# Mutations in a minibinder designed against a DUF3856 domain-containing protein

Target, a DUF3856 domain-containing protein from Candidatus Termiticorpusculum sp.: MNTAQILSEMQQALRDAEALFHSGDYTGSAECYTHALTLSASLPNDTPFDRSRFEASCQAGLSAVFGRLDKPFESFAAANKALVFYEANGEQYPADIGRWLMAIVNQGTALAAFHCFDDAHAAFRRAKELFISKGLDTPQNKTWLTMVEGNITTLSAHLAKEGGS

Starting binder, 73 residues: MKFKPFYFKIKNNDPELKKRMKELRKKKEKEYKEALLASGMSEEEADAFIDVLRGAFDDGDIVIFQFYFYFDD

Co-folded model of the target and the binder:
Amino acid sequence: MNTAQILSEMQQALRDAEALFHSGDYTGSAECYTHALTLSASLPNDTPFDRSRFEASCQAGLSAVFGRLDKPFESFAAANKALVFYEANGEQYPADIGRWLMAIVNQGTALAAFHCFDDAHAAFRRAKELFISKGLDTPQNKTWLTMVEGNITTLSAHLAKEGGS
Amino acid sequence: MKFKPFYFKIKNNDPELKKRMKELRKKKEKEYKEALLASGMSEEEADAFIDVLRGAFDDGDIVIFQFYFYFDD
Repeated sequence: MNTAQILSEMQQALRDAEALFHSGDYTGSAECYTHALTLSASLPNDTPFDRSRFEASCQAGLSAVFGRLDKPFESFAAANKALVFYEANGEQYPADIGRWLMAIVNQGTALAAFHCFDDAHAAFRRAKELFISKGLDTPQNKTWLTMVEGNITTLSAHLAKEGGS
Repeated sequence: MKFKPFYFKIKNNDPELKKRMKELRKKKEKEYKEALLASGMSEEEADAFIDVLRGAFDDGDIVIFQFYFYFDD
């Protein structure tokens, strides 16, 4: 298989992962993201392709997939791998803002699953701040903002009870 | 942006926090449904989502929302 075919298959695997996620086949979605990452790893190092950006997209998607599979350790690891890229490069790729936000929120949900509520709260606040800074507070996105604010409120209520250890 | 919302439950046995979670439901349920409809969810889908969410709040569990963003062609 030549490099152009590998690159085409990588992009198709990303689309397949999304379609399987939409249909509720989270195991199949994880397999497609993993396949895309395997193909990316097989590319020669001198391939003129933004491998890091592609792999961050796969990791951001996996963070959601593993969350749905009730695998918070795997979700956290994938979110952190994606955020290494987006924290360094995300401003250069405005088209990736949805994946960047997804990685932050999923980092927060995994931290909440670990009962790391201070860190989860901070992650959701960072996601909200990024969202607003990008002008994404529109009617089409109202669910996102309302529910992330719900996460912040929920965790604030918990932290006030616990004394914020 | 095109996304799909989900939620997670975290079991909670603290009676005071259970009370706070139930109060949060009373304050937020209409706002959550309106937001789901605004994002393009059907009335039937939104009602089903809220029904399951209400159960979690009434149990006093900690509810955390998550999203999946679709690839933009």

The site is mostly helical, running from target Phe21 and His22, across Met102, Thr109 and Phe117, to the stretch between Thr143 and His158. The binder covers it with two strands, a helix and its terminal loops. All structures and binding effects described here come from computational prediction, and none is an experimental result.

Each mutation is made in the binder. Each mutant is compared with the reference, the best design up to that point, initially the starting sequence.

## 1. Ile64Phe and Tyr70Pro

Together, Ile64Phe and Tyr70Pro are predicted to weaken binding. In the second strand, Phe64 keeps the contacts of isoleucine with target Phe124, Asn151 and Leu155, but trades Thr109 for Ala112 and Thr154. In the following loop, Pro70 cannot supply the side-chain hydrogen bond that tyrosine makes to target His22, and only grazes it. Either mutation could be responsible.

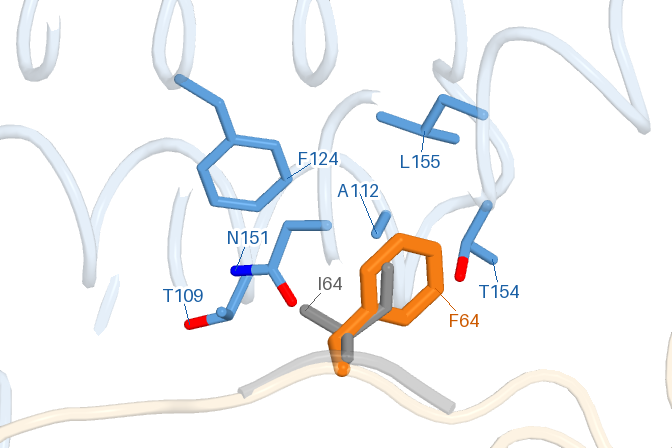
Ile64Phe near target Thr109, Phe124, Asn151 and Leu155, with the old side chain in gray, the new one in orange and target residues in blue. The close-ups each come from a single predicted structure, whose polar contacts are dashed; some don't hold up in repeat predictions, and the text doesn't count them.

## 2. Leu17Met and Asp72Thr

The Leu17Met and Asp72Thr mutant is predicted to leave binding about the same, and is not retained. Methionine in the helix rests against target His158 as leucine does, consistent with their similar size and hydrophobicity. Loop position 72 has no persistent target contact with either side chain.

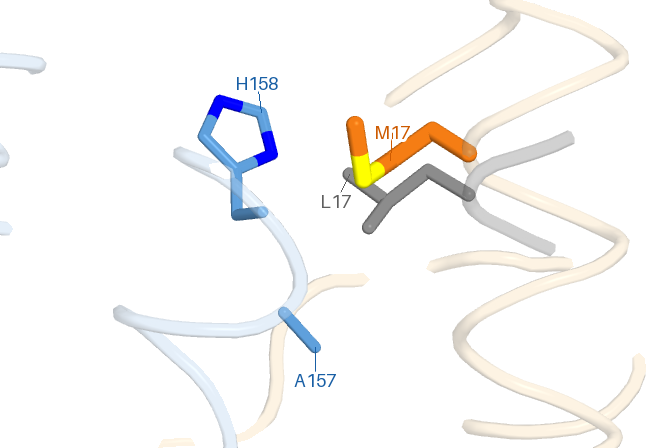
Leu17Met beside target Ala157 and His158.

## 3. Ala35Val

Ala35Val is predicted to destabilize the complex. This helix position lies against target Thr143 and Thr146 in both designs, and the mutant adds a backbone hydrogen bond to Thr143. Elsewhere, binder Met21 loses target Thr154. The local contacts do not explain the outcome, although a larger side chain may fit less easily between the helices.

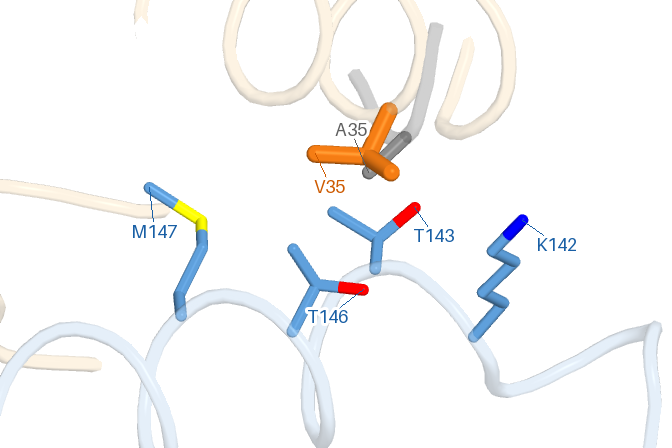
Ala35Val with target Lys142, Thr143, Thr146 and Met147.

## 4. Glu31Gln

Weaker binding is predicted for Glu31Gln. The mutation removes a negative charge from the binder helix while preserving side-chain shape and packing against target Thr146. Binder Met21 again loses target Thr154, but this also happens in the neutral mutant 2, so the cause remains unclear.

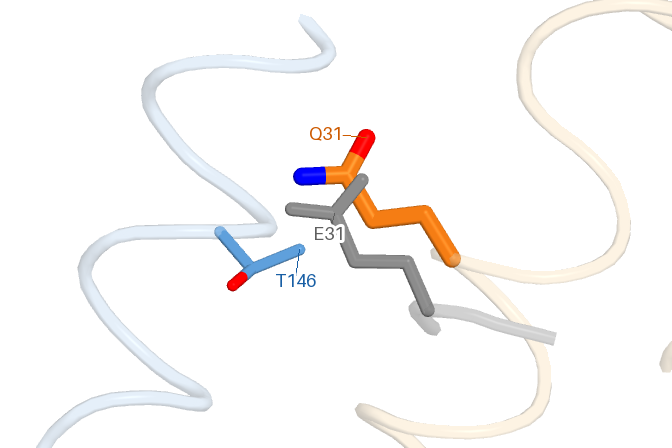
Glu31Gln next to target Thr146.

## 5. Phe6Trp

Phe6Trp is predicted to have little effect on binding, and the reference stands. In the first strand, phenylalanine contacts target Phe21 and Arg68, whereas tryptophan contacts only Arg68. The broader ring may compensate by lying against the long arginine side chain.

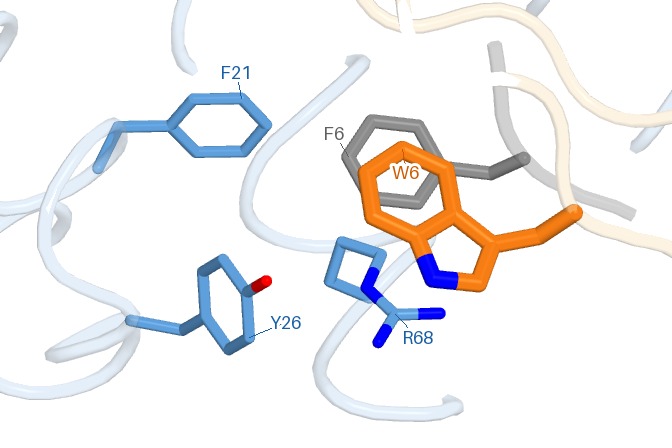
Phe6Trp with target Phe21, Tyr26 and Arg68.

## 6. Leu17Ile and Phe69Tyr

Combining Leu17Ile with Phe69Tyr is predicted to strengthen binding, and this mutant becomes the reference. Ile17 keeps target His158 and also reaches Lys161. In the second strand, Tyr69 retains target Gly98 and Met102 but exchanges Trp144 for Arg99, a polar neighbor that may suit its hydroxyl. Binder Tyr7 gains a backbone hydrogen bond to target Arg68, and binder Phe49 meets target Met147. Neither mutation can be credited separately.

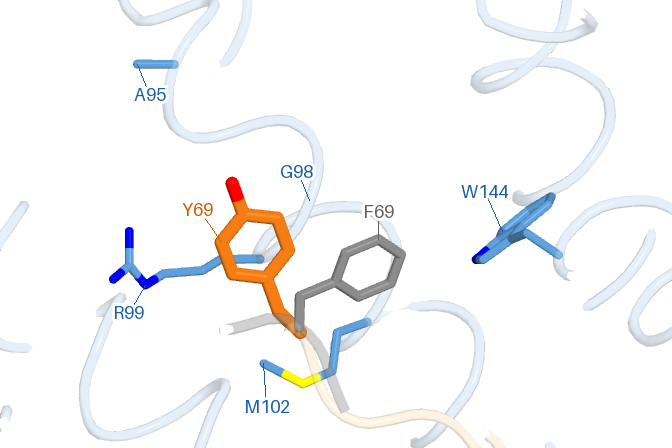
Phe69Tyr among target Gly98, Arg99, Met102 and Trp144.

## 7. Lys4Tyr and Tyr69Phe

With Lys4Tyr and Tyr69Phe, predicted binding is essentially unchanged, so neither is kept. In the first strand, Tyr4 replaces the lysine's hydrogen bond to the target His22 backbone with packing against that residue. Phe69 gives up target Arg99 for Leu101 and Trp144, and the new contacts of binder Tyr7 and Phe49 disappear. Either ring may serve at position 69, unless the two mutations offset each other.

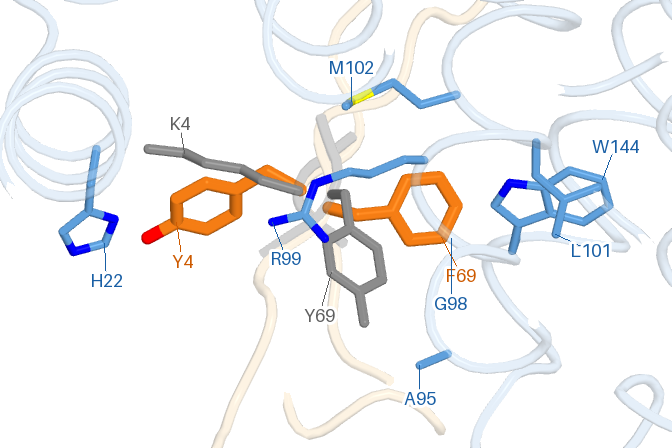
Tyr69Phe and Lys4Tyr with target His22, Arg99, Leu101, Met102 and Trp144.

## 8. Phe6Leu

The Phe6Leu mutation is predicted to weaken binding. Leucine still touches target Phe21 and Arg68, while binder Gln66 loses target Thr109. Since tryptophan is tolerated here, a flat aromatic face may matter more than simply reaching both neighbors.

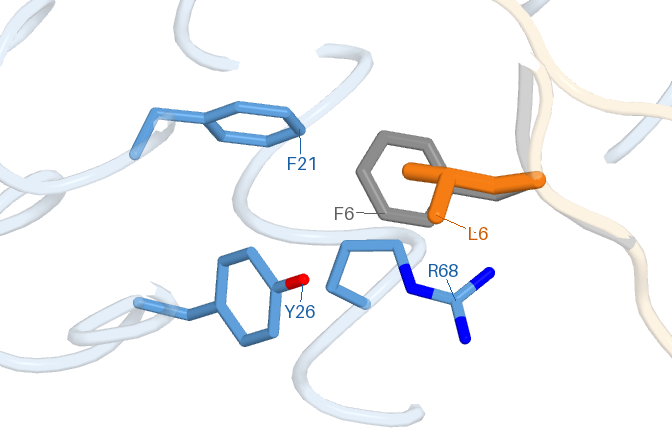
Phe6Leu near target Phe21, Tyr26 and Arg68.

## 9. Ala35Val and Tyr69Glu

Ala35Val paired with Tyr69Glu is predicted to destabilize the complex. Val35 adds target Lys142 to the contacts that alanine already makes. Glu69 loses target Arg99 and scarcely reaches Gly98 and Met102, suggesting that a carboxylate substitutes poorly for a ring on this patch. However, Ala35Val alone is unfavorable in mutant 3, so the share due to glutamate is uncertain.

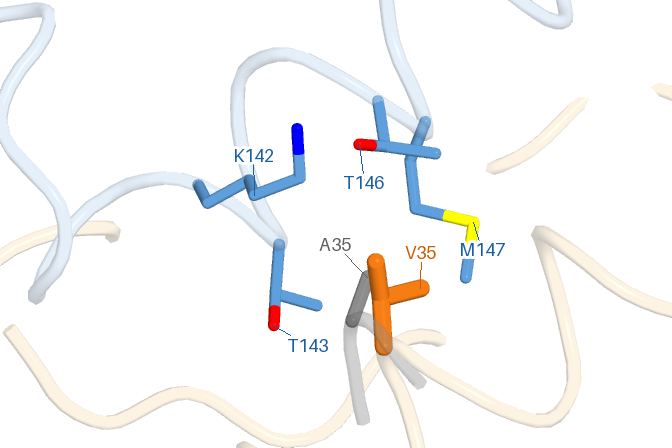
Ala35Val beside target Lys142, Thr143 and Thr146.

## 10. Tyr32Gln and Phe71Trp

Tyr32Gln with Phe71Trp is predicted to weaken binding greatly. In the reference, Tyr32 in the helix covers target Thr146 and Gly150, and Phe71 in the loop rests on target Arg99. The mutant cannot be placed on the target with confidence, so its contacts are unknown. Loss of the ring at position 32 and added bulk at 71 are both plausible causes.

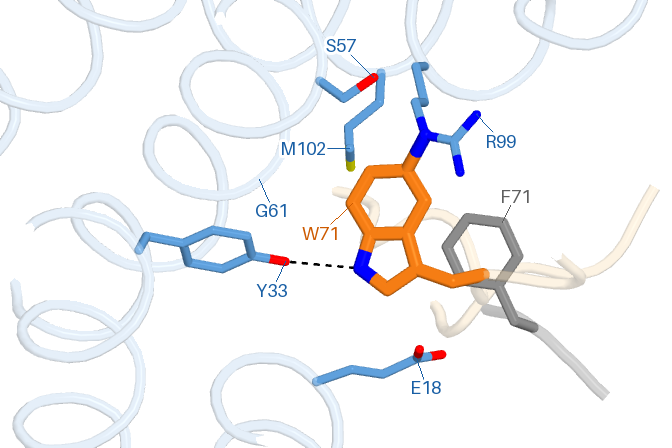
Phe71Trp with target Glu18, Tyr33, Arg99 and Met102.

## 11. Phe6Trp

Introduced into the current reference, Phe6Trp is again predicted to leave binding largely unaltered, and is not adopted. Tryptophan keeps target Arg68 and loses Phe21, as before. Binder Tyr69 gains a hydrogen bond to target Arg99, while binder Tyr7 and Tyr68 lose theirs to target Arg68 and Tyr33. These changes may roughly balance.

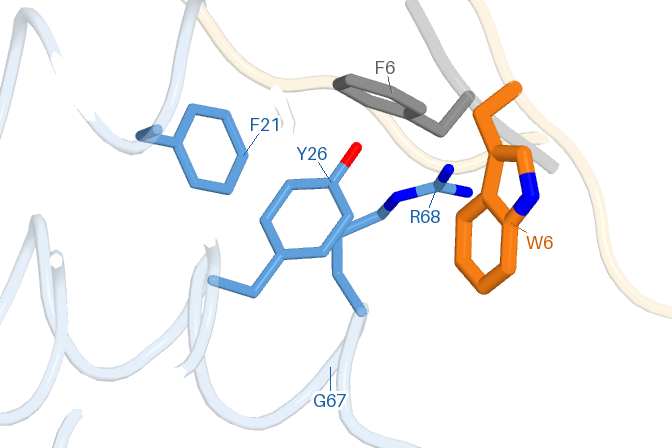
Phe6Trp near target Phe21, Gly67 and Arg68.

## 12. Phe71Pro

Phe71Pro is predicted to stabilize the complex and is carried into the reference. Proline preserves the contact with target Arg99 and adds Glu18, although binder Ile64 loses target Ala112. A large aromatic group thus appears unnecessary here. By restricting the backbone, proline may help hold the terminal loop against the target.

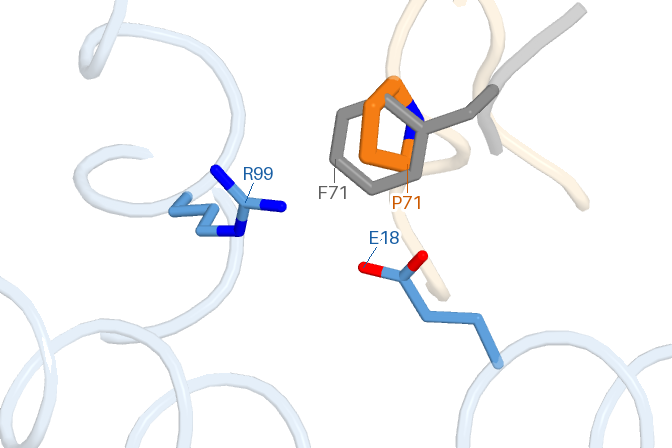
Phe71Pro with target Glu18 and Arg99.

## 13. Arg20Tyr and Ile64Thr

The combination of Arg20Tyr and Ile64Thr is predicted to weaken binding. In the helix, Tyr20 merely packs against target Ala157, losing the arginine's hydrogen bond to that backbone and its contact with Lys161. The smaller, more polar Thr64 makes only marginal contact where isoleucine sits against target Thr109, Phe124, Asn151 and Leu155. Both losses could contribute.

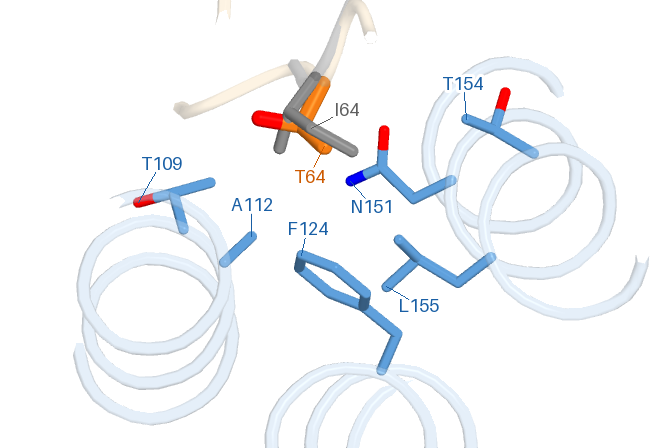
Ile64Thr among target Thr109, Phe124, Asn151 and Leu155.

## 14. Tyr70Arg

Stronger binding is predicted for Tyr70Arg, which becomes the reference. In the preceding reference, Tyr70 only packs against target His22, whereas the long, flexible arginine both packs and forms a hydrogen bond. That bond may help, although tyrosine also makes it in the starting design. Binder Ile64 regains target Ala112, while binder Pro71 loses target Glu18.

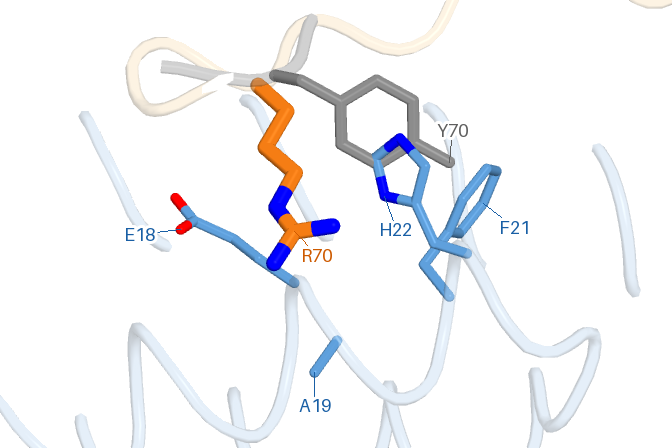
Tyr70Arg beside target Glu18, Phe21 and His22.

## 15. Ile17Ser and Arg70Tyr

Ile17Ser together with Arg70Tyr is predicted to strengthen binding, and the reference now takes both. Ser17 gives up target Lys161 but adds a hydrogen bond to His158, and Tyr70 maintains the bond to target His22. Binder Arg20 gains a hydrogen bond to the target His158 backbone and binder Met21 reaches target Ala157 and His158, although the salt bridge from binder Asp14 to target Lys161 is lost.

This sequence differs from mutant 12 only at position 17, which points indirectly to serine as the source of the predicted gain. Its small size may let the helix settle closer to the target.

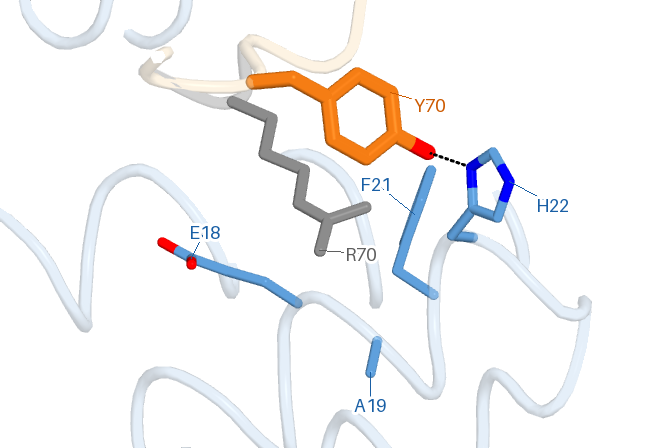
Arg70Tyr with target Glu18, Phe21 and His22.

## 16. Ala38Asn

No appreciable change in binding is predicted for Ala38Asn, and alanine stays. At this helix position, both side chains only brush target Thr143. The added amide finds no hydrogen-bonding partner on the target, consistent with a position at the edge of the interface.

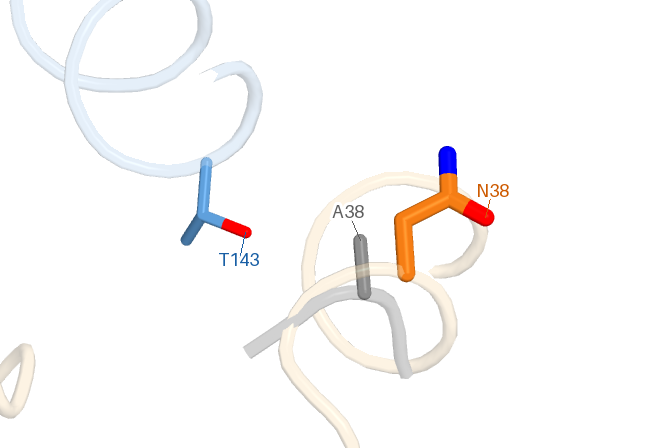
Ala38Asn near target Thr143.

## 17. Met21Gln and Tyr68His

Met21Gln plus Tyr68His is predicted to destabilize the complex. In the helix, Gln21 forms a hydrogen bond to the target Thr154 backbone, in place of methionine's packing against Thr154, Ala157 and His158. In the second strand, His68 keeps target Phe21, Ala64 and Met102 but loses Glu18 and the hydrogen bond to Tyr33. This mutant alone cannot separate the two effects.

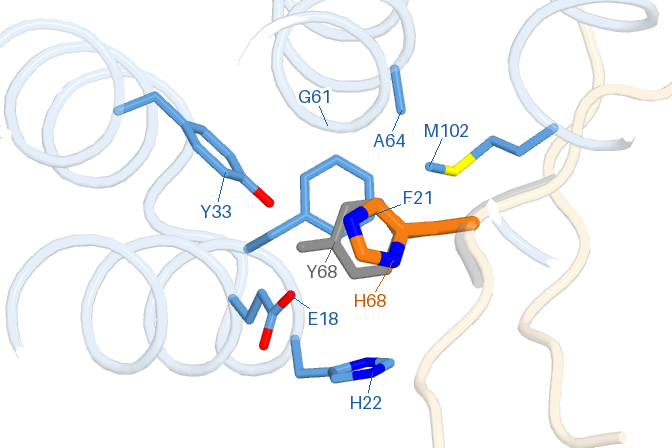
Tyr68His among target Glu18, Phe21, Tyr33, Ala64 and Met102.

## 18. Tyr68His

On its own, Tyr68His is predicted to weaken binding. Histidine gains target His22 but again loses Glu18 and the hydrogen bond to Tyr33, probably because it lacks the reach of the tyrosine hydroxyl. This mutation could account for the result of mutant 17, leaving the effect of Met21Gln unresolved.

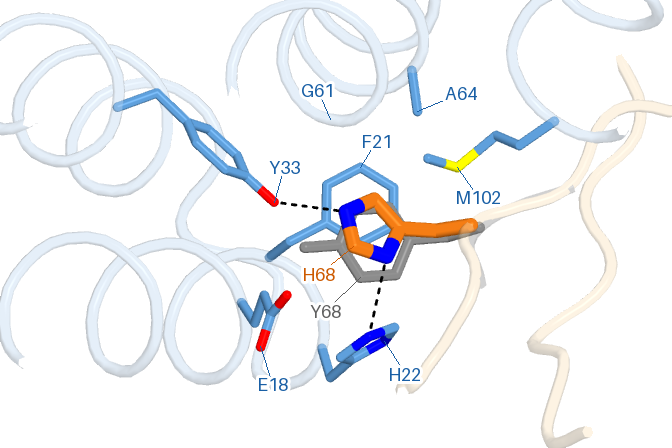
Tyr68His with target Phe21, His22, Tyr33 and Met102.

## 19. Glu31Leu and Ala35His

Glu31Leu and Ala35His are together predicted to destabilize the complex severely. Leu31 keeps target Thr146 and removes a negative charge near target Glu149. His35 gains target Lys142 and a hydrogen bond to Thr146, but no longer packs on Thr143, and binder Leu24 loses target Thr154. These contacts do not readily explain so large an effect. Crowding at position 35 would agree with the valine mutants, but replacing Glu31 is also unfavorable in mutant 4.

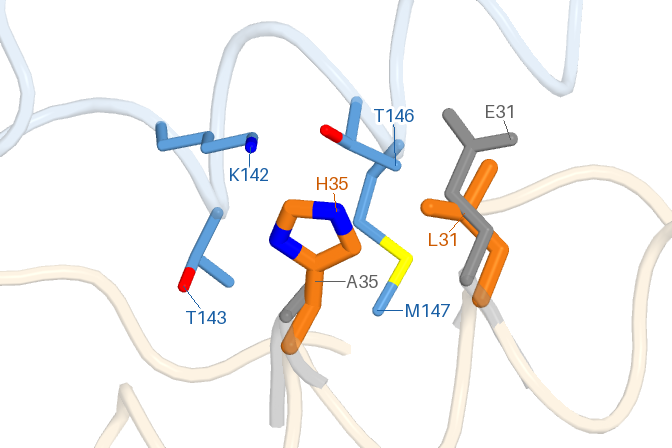
Ala35His and Glu31Leu with target Lys142, Thr143, Thr146 and Met147.

## The resulting design

Mutant 15 is the best design overall. It differs from the start by Leu17Ser, Phe69Tyr and Phe71Pro, and is predicted to bind far more strongly, with a confidently modelled interface.

Final binder: MKFKPFYFKIKNNDPESKKRMKELRKKKEKEYKEALLASGMSEEEADAFIDVLRGAFDDGDIVIFQFYYYPDD

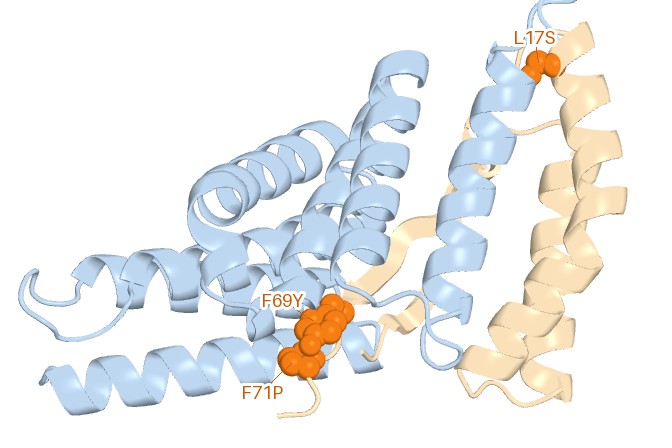
The whole final complex, with the target in pale blue, the binder in pale orange and side chains that differ from the start as orange spheres.

## What the predictions favor at this site

The second strand carries much of the modelled interface. The predictions favor tyrosine at binder position 68, long enough to bond with target Tyr33, and an aromatic ring at 69 over target Gly98 and Met102. Isoleucine at 64 fits against target Phe124 and Leu155, though its alternatives are tested only in pairs. Binder Ile62, Phe65 and Phe67 add hydrophobic packing but are never varied. Nearby, the predictions favor an aromatic residue at binder position 6 beside target Arg68, a hydrogen-bonding tyrosine or arginine at 70 for target His22, and proline at 71.

Along the binder helix, they favor a small polar serine at 17 against target His158, alanine at 35 against target Thr143 and Thr146, and glutamate at 31 despite the nearby like charge. Binder Arg20, Met21 and Tyr32 are reasonable to keep, on the weaker evidence of double mutants. The changes to avoid, according to these predictions, are enlarging position 35, neutralizing Glu31, shortening Tyr68 and removing the ring at position 6.